# Side-chain swaps in a minibinder against a thioredoxin domain

A histidine in a loop between two cysteines marks this site on a thioredoxin domain-containing protein. The binder is a helical miniprotein of 88 residues.

Target sequence: MSLTPSNMLPLGTKAPTFNLVDAVTKNSYSLEDIKGTKGTVVMFICNHCPFVKHVNDELVRTANDYRVTGFGFVAINSNDIEKYPQDHPDLMWKTAREENYPFPYLFDATQDVAKAYKAACTPDFFVFDAELKLVYRGQLDNSRPGNGIPVNGRDLRESLDNILNNNPQRKDQKPSIGCNIKWKS

Starting binder: ESAAQEILEMGYEMRLSDDPFEMDYYIDMIEDFLRENPDSPDADKIRELLELARELRDALRRLRRGRGSDREVDRIRRRIERFLRRNQ

Computed backbone of the complex, before any changes:
Amino acid sequence: MSLTPSNMLPLGTKAPTFNLVDAVTKNSYSLEDIKGTKGTVVMFICNHCPFVKHVNDELVRTANDYRVTGFGFVAINSNDIEKYPQDHPDLMWKTAREENYPFPYLFDATQDVAKAYKAACTPDFFVFDAELKLVYRGQLDNSRPGNGIPVNGRDLRESLDNILNNNPQRKDQKPSIGCNIKWKS
Amino acid sequence: ESAAQEILEMGYEMRLSDDPFEMDYYIDMIEDFLRENPDSPDADKIRELLELARELRDALRRLRRGRGSDREVDRIRRRIERFLRRNQ
């Protein structure tokens, strides 16, 4: 698979739990620590994936815009660091500082969290409502490296706005596309 | 075919990279295409792109370690651009 689409976890799925170490603070964060009163955004990313680098500024803008409205945000790196040492937590720390991530950046060493979410690629996005039920999974927007479409977060932002406004979610949610998560053998 | 064309188009963005770790991800995607599509009519040209990607990554690694030059990187980038124009 040269480009990996997201697996499109079934809508209504209860958010899988986690308790993972943040690369910046070195504190452990659980889903309960992260969740927001309006909803929760879980993002699977890595440090050097071109698709993540393409959208990093918008991840920060979206998180800053919506955390003040009642959303919790978290990023999770699930890559195998034996094969991809550039994803090591020490380098996750550097990335989070350089990009000014306004959310924890957790390391999923066992990959059990990525498997529970059926996460497939980076970036991969999951939006849960106040009851921790999945209401959106898919792409950030239509922008891809080199396709000329600006990174504006439209699909993700629309999902969050629909929660805030008590509107139904789109039925035609589009998969995210990115680098495959680097699974341990 | 569409997947091969996506890889070739990705090559234009890939050549602009200044990060050897990012190049590892590009190389991984190209390797995955070849593994999944061994009989593609485009496989030979995608193998050529893979070799150029590895050359760029290795030159970027040398530059970061203080053992390479911007001139070396620029030469490889120009070779990638010529390859892509030839295969568009």
């Amino acid at each position: 698979m040269s480009l990996t689409p997201s697996n499109m976890l079934p809508l209504g799925t209860k958010a899988p739990t986690f308790n993972l170490v943040d690369a910046v603070t070195k504190n452990s964060y659980s889903l309960e620590d992260i969740k927001g009163t309006k909803g929760t955004v879980v993002m699977f990313i890595c440090n050097h994936c071109p698709f993540v680098k393409h959208v990093n500024d918008e991840l920060v803008r979206t998180a800053n815009d919506y955390r003040v409205t009642g959303f919790g945000f978290v990023a999770i790196n699930s890559n195998d660091i034996e094969k991809y040492p550039q994803d090591h937590p020490d380098l996750m720390w550097k990335t989070a500082r350089e990009e000014n991530y306004p959310f924890p950046y957790l390391f999923d060493a066992t990959q059990d969290v990525a498997k529970a979410y059926k996460a497939a690629c980076t970036p991969d996005f999951f939006v849960f409502d106040a009851e921790l039920k999945l209401v959106y999974r898919g792409q950030l927007d239509n922008s891809r490296p080199g396709n000329g479409i600006p990174v504006n977060g439209r699909d993700l932002r629309e999902s969050l706005d629909n929660i805030l406004n008590n509107n139904p979610q789109r039925k035609d949610q589009k998969p995210s596309i990115g680098c495959n998560i680097k699974w341990k053998s | 075919e569409s997947a091969a064309q996506e890889i070739l188009e990705m090559g234009y963005e890939m050549r602009l990279s200044d990060d050897p770790f990012e190049m590892d991800y590009y190389i991984d995607m190209i390797e995955d295409f070849l593994r999944e599509n061994p009989d593609s009519p485009d496989a030979d040209k995608i193998r050529e792109l893979l070799e150029l990607a590895r050359e760029l990554r290795d030159a970027l690694r040398r530059l970061r370690r203080g053992r390479g030059s911007d001139r070396e990187v620029d030469r490889i980038r120009r070779r990638i651009e010529r390859f892509l124009r030839r295969n568009q």

All structures and outcomes here are computed predictions, untested by experiment.

## E to Q at position 1, F to Y at position 21

What do an amide and an extra hydroxyl bring? Predicted binding is improved, and both swaps carry forward. Position 1 has no lasting contact either way, while Y21 rests against target H48 and Q86 as phenylalanine did. These contacts leave the gain unexplained.

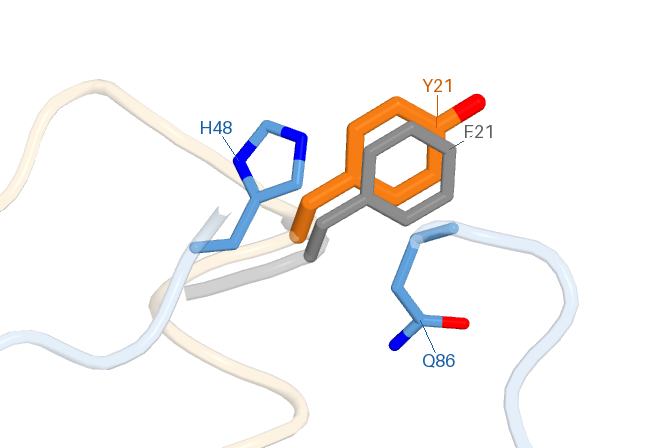
F to Y at position 21 beside target H48 and Q86, with the old side chain gray, the new orange and the target's residues blue. These views use one predicted model apiece and draw its polar contacts as dashes; the text goes by what most predictions agree on, which may be fewer bonds.

## E to L at position 6

Does leucine suit the first helix? The variant comes out ahead in the prediction and becomes the best design so far. Both side chains touch target L3, which probably prefers a nonpolar neighbor. Binder E13 also gains a hydrogen bond to target H54.

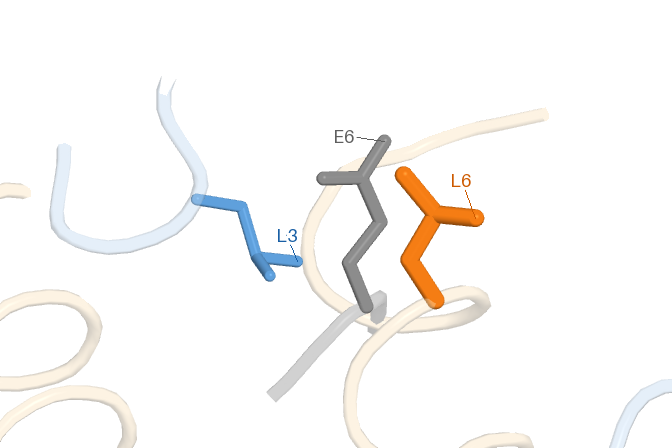
E to L at position 6 beside target L3.

## D to Y at position 28

Can a ring replace this second-helix acid? The swap is predicted to be severely damaging. D28 hydrogen-bonds to target Y84, and tyrosine may be too bulky there, but the variant cannot be placed reliably.

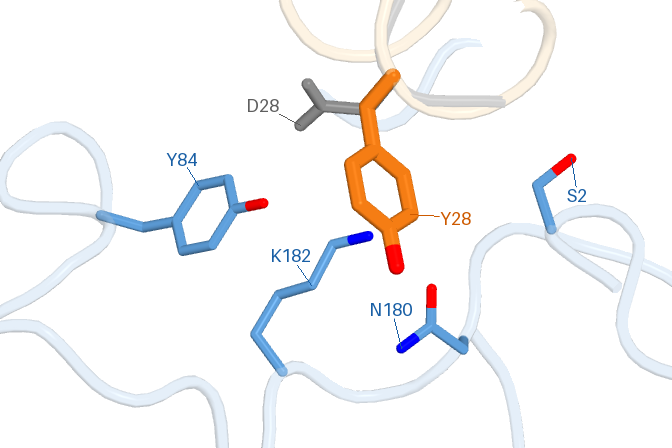
D to Y at position 28, overlaid on the earlier pose, near target Y84 and K182.

## Y to E at position 21, E to L at position 22

What if the acid moves back one place? Predicted binding is much weaker. E21 loses the ring's contacts with target H48 and Q86, and L22 touches target H48 and K53 but cannot pair with lysine's charge. The binder shifts, and its D19 loses its bonds to both.

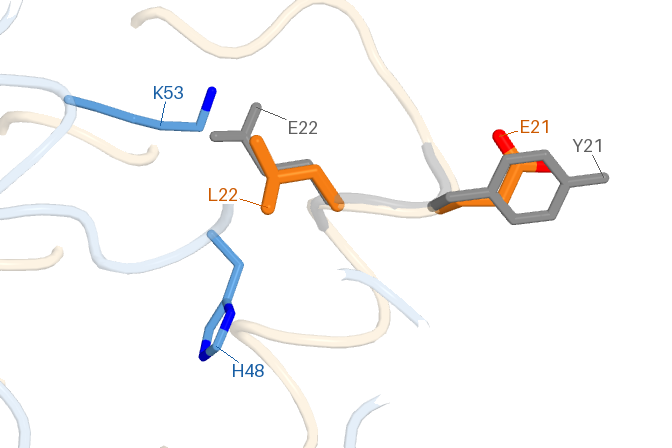
Y to E at position 21 and E to L at position 22 near target H48 and K53, with the old binder overlaid on the new pose.

## E to M at position 13, Y to D at position 21

How do methionine and aspartate fare together? They come out far behind in the prediction. M13 still touches target P145 but loses the hydrogen bond to H54. D21 meets target H48 and Q86 with less surface to offer. Either swap could be responsible.

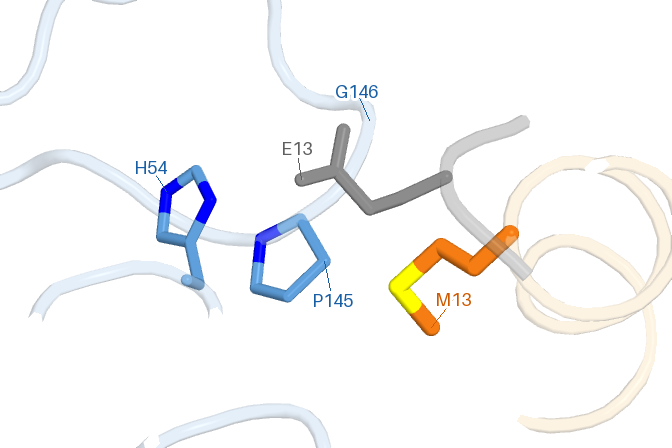
E to M at position 13 near target H54 and P145.

## E to D at position 22

Does one carbon matter? Predicted binding is greatly improved, and the swap is kept. Glutamate lay against target P50 and K53, whereas aspartate hydrogen-bonds to H48 and forms a salt bridge with K53, taking over from binder D19. The shorter chain seems to position its charge better.

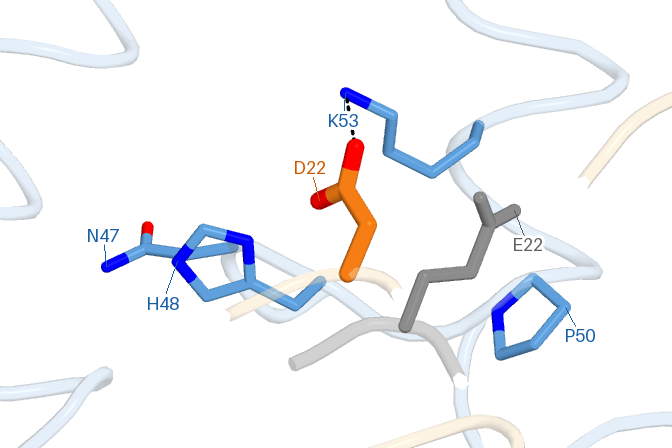
E to D at position 22 among target H48, P50 and K53.

## A to M at position 3

Would a larger nonpolar residue help here? Predicted binding is reduced. Methionine touches target L3 just as alanine does, so its added length finds no new partner. The cause of the loss is unclear.

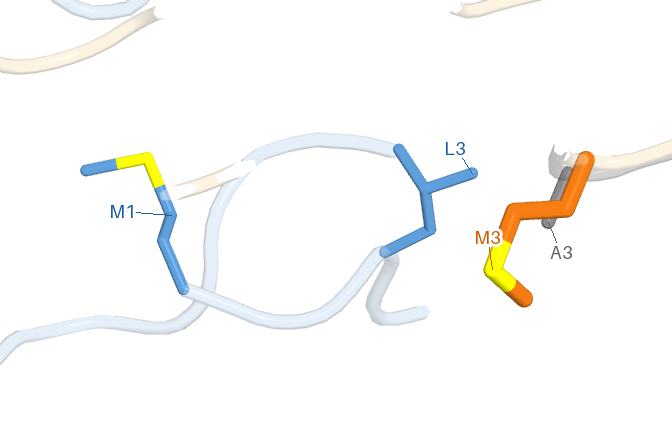
A to M at position 3 near target M1 and L3.

## E to D at position 13, M to Q at position 14

What about a shorter acid with a polar neighbor? This variant is expected to be a weaker binder. D13 loses hold of target H54, while Q14 keeps methionine's contact with target P50, a nonpolar ring that may suit an amide less.

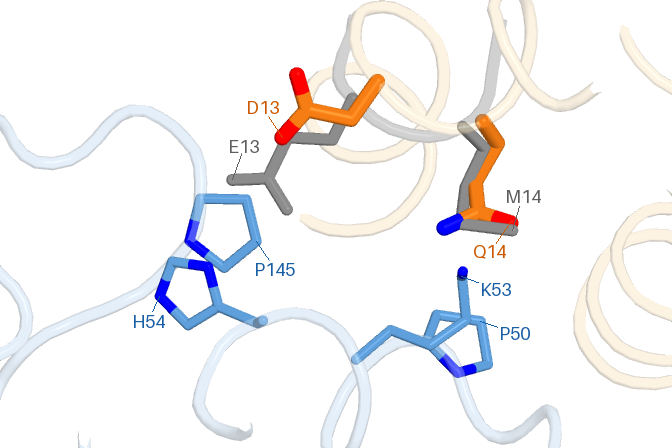
E to D at position 13 and M to Q at position 14 near target P50 and H54.

## E to M at position 13, Y to F at position 21

Can nonpolar contact stand in for polar groups? Predicted binding is much reduced. F21 keeps tyrosine's partners, and M13 spreads over target P50, K53, H54 and P145 without hydrogen-bonding to H54. That missing bond may matter, though the lost hydroxyl could contribute.

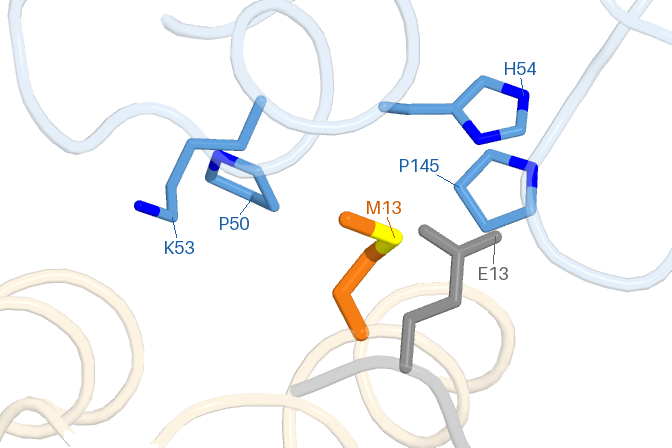
E to M at position 13 among target P50, K53, H54 and P145.

## L to P at position 6

How does the first helix take proline? The swap is predicted to be highly damaging. Leucine now reaches target L3, F51 and P145, but proline retains only L3. Lacking a backbone NH, it probably also disturbs the helix.

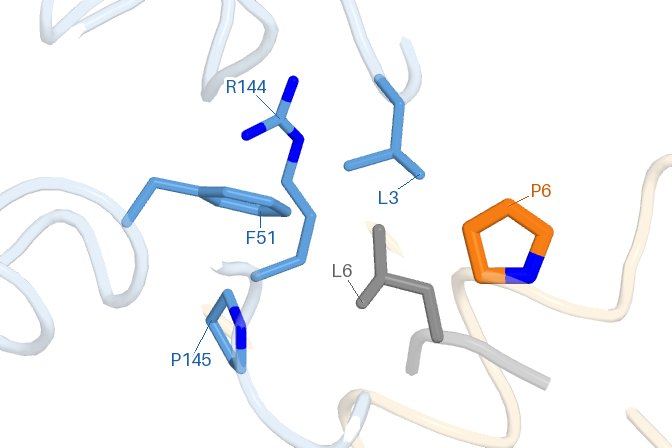
L to P at position 6 near target L3, F51 and P145.

## D to P at position 24

And proline in the second helix? Predicted binding is weaker. Aspartate's hydrogen bond to target Q86 gives way to glancing contact with Y84 and Q86, perhaps with some helical strain.

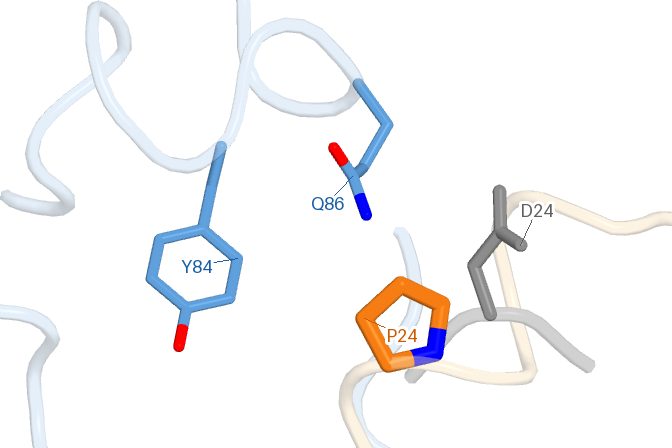
D to P at position 24 beside target Y84 and Q86.

## E to K at position 13

What does reversing this charge do? The variant falls far behind in the prediction. Lysine trades the hydrogen bond with target H54 for one to the backbone of K53, whose positive side chain may repel it.

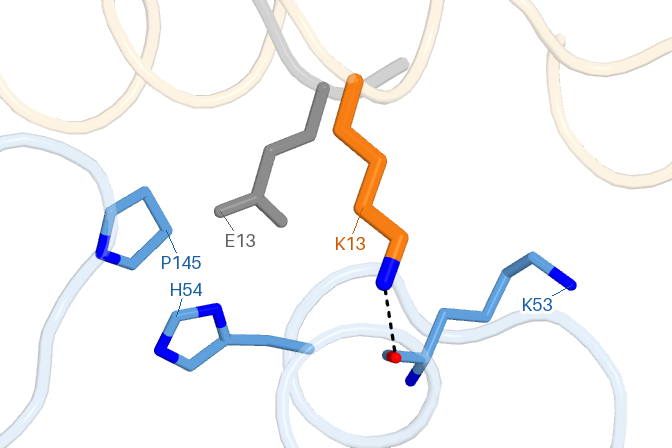
E to K at position 13 near target K53 and H54.

## D to Y at position 24

Could tyrosine serve in place of aspartate? Predicted binding is much weaker. The ring only grazes target Q86, suggesting that bulk is a poor substitute for aspartate's hydrogen bond there.

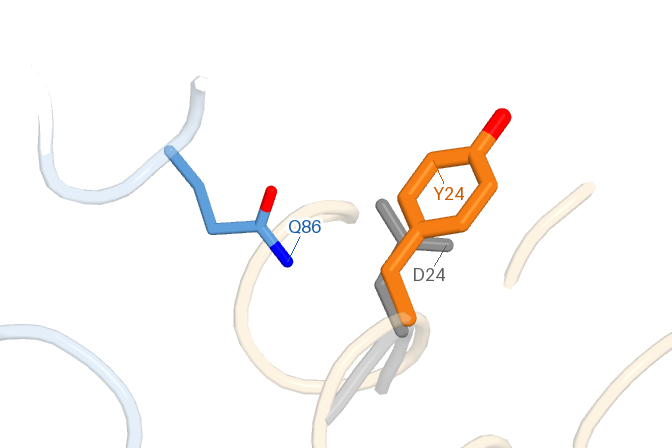
D to Y at position 24 beside target Q86.

## E to D at position 13

What happens with the shorter acid alone? Predicted binding is reduced. Aspartate has glutamate's charge but makes no lasting contact, so reaching target H54 apparently takes the extra carbon.

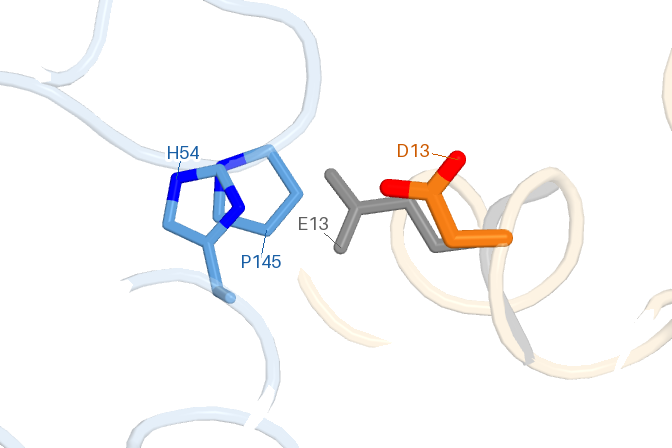
E to D at position 13 near target H54 and P145.

## E to R at position 36

Does arginine suit the end of the second helix? The swap is predicted to be damaging. Glutamate lies against target M1 and hydrogen-bonds to its backbone. Arginine merely brushes target S2, plausibly because its side chain cannot accept that bond.

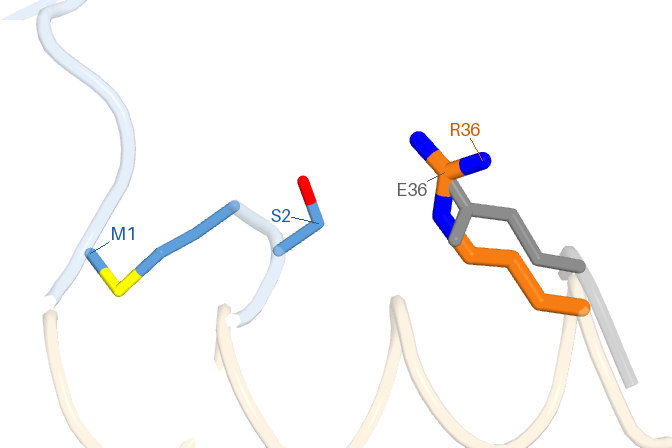
E to R at position 36 near target M1 and S2.

## D to Y at position 19

What does a ring do in the loop between these helices? The variant is expected to be a far weaker binder. Aspartate only skims target H48, and tyrosine only skims target E98. Yet the binder shifts, and its A3 and L6 leave target L3, so D19 may help shape the loop.

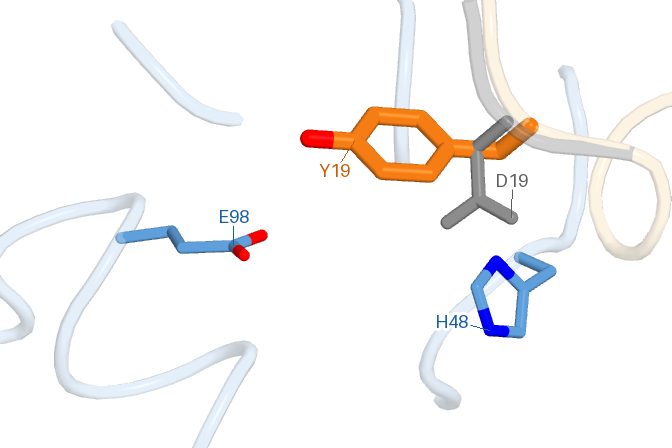
D to Y at position 19 with target H48 and E98.

## Y to R at position 21, M to F at position 29

Suppose one ring goes and another arrives? Predicted binding is sharply reduced. R21 leaves target H48 and Q86 and approaches the similarly charged K94. F29 gives up target P50 and F51 while gaining M1, L3 and C179. The two effects cannot be separated.

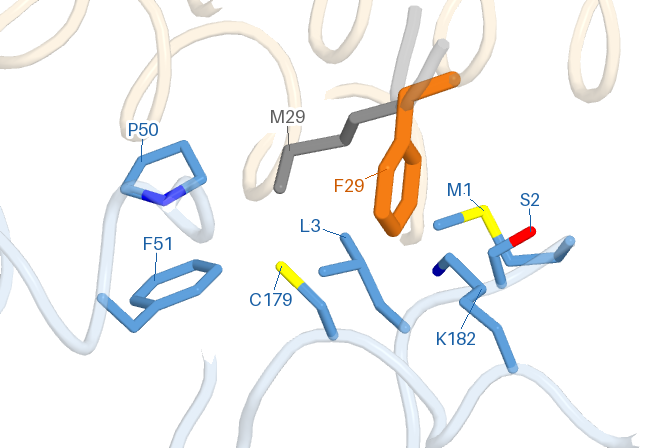
M to F at position 29 among target M1, L3, P50, F51 and C179.

## N to M at position 37

Does a loop residue outside the interface count? The variant comes out behind in the prediction. Neither side chain holds on to the target. Binder A3 loses target L3 and binder D24 its bond to target Q86, for no evident reason.

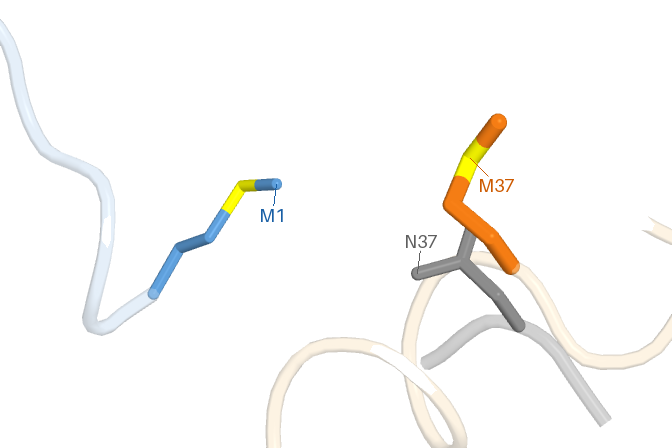
N to M at position 37 with target M1.

## The resulting design and its interface

The best design overall carries E to Q at position 1, E to L at position 6, F to Y at position 21 and E to D at position 22. Its predicted binding is much stronger than the starting design's, and its interface is modelled with confidence.

Final sequence: QSAAQLILEMGYEMRLSDDPYDMDYYIDMIEDFLRENPDSPDADKIRELLELARELRDALRRLRRGRGSDREVDRIRRRIERFLRRNQ

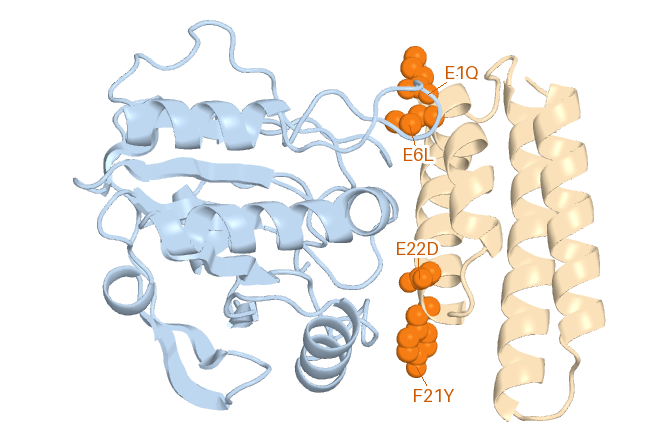
The final complex, with the target pale blue, the binder pale orange and the changed side chains as orange spheres.

The predictions favor acids of a particular reach: aspartate at binder position 22 for target H48 and K53, but glutamate at 13 for target H54. They also favor keeping binder D24 against target Q86, D28 against target Y84 and K182, and E36 against target M1.

For packing, they favor leucine at 6 against target L3, F51 and P145, and a small residue at 3. Tyrosine at 21 and methionine at 29 appear suitable, though neither is swapped alone. Binder M10, Y25 and Y26 also carry the modelled interface but are never varied.

The predictions weigh against helical prolines, charge reversals at 13 and 36, and tyrosine in place of the aspartates at 19, 24 and 28.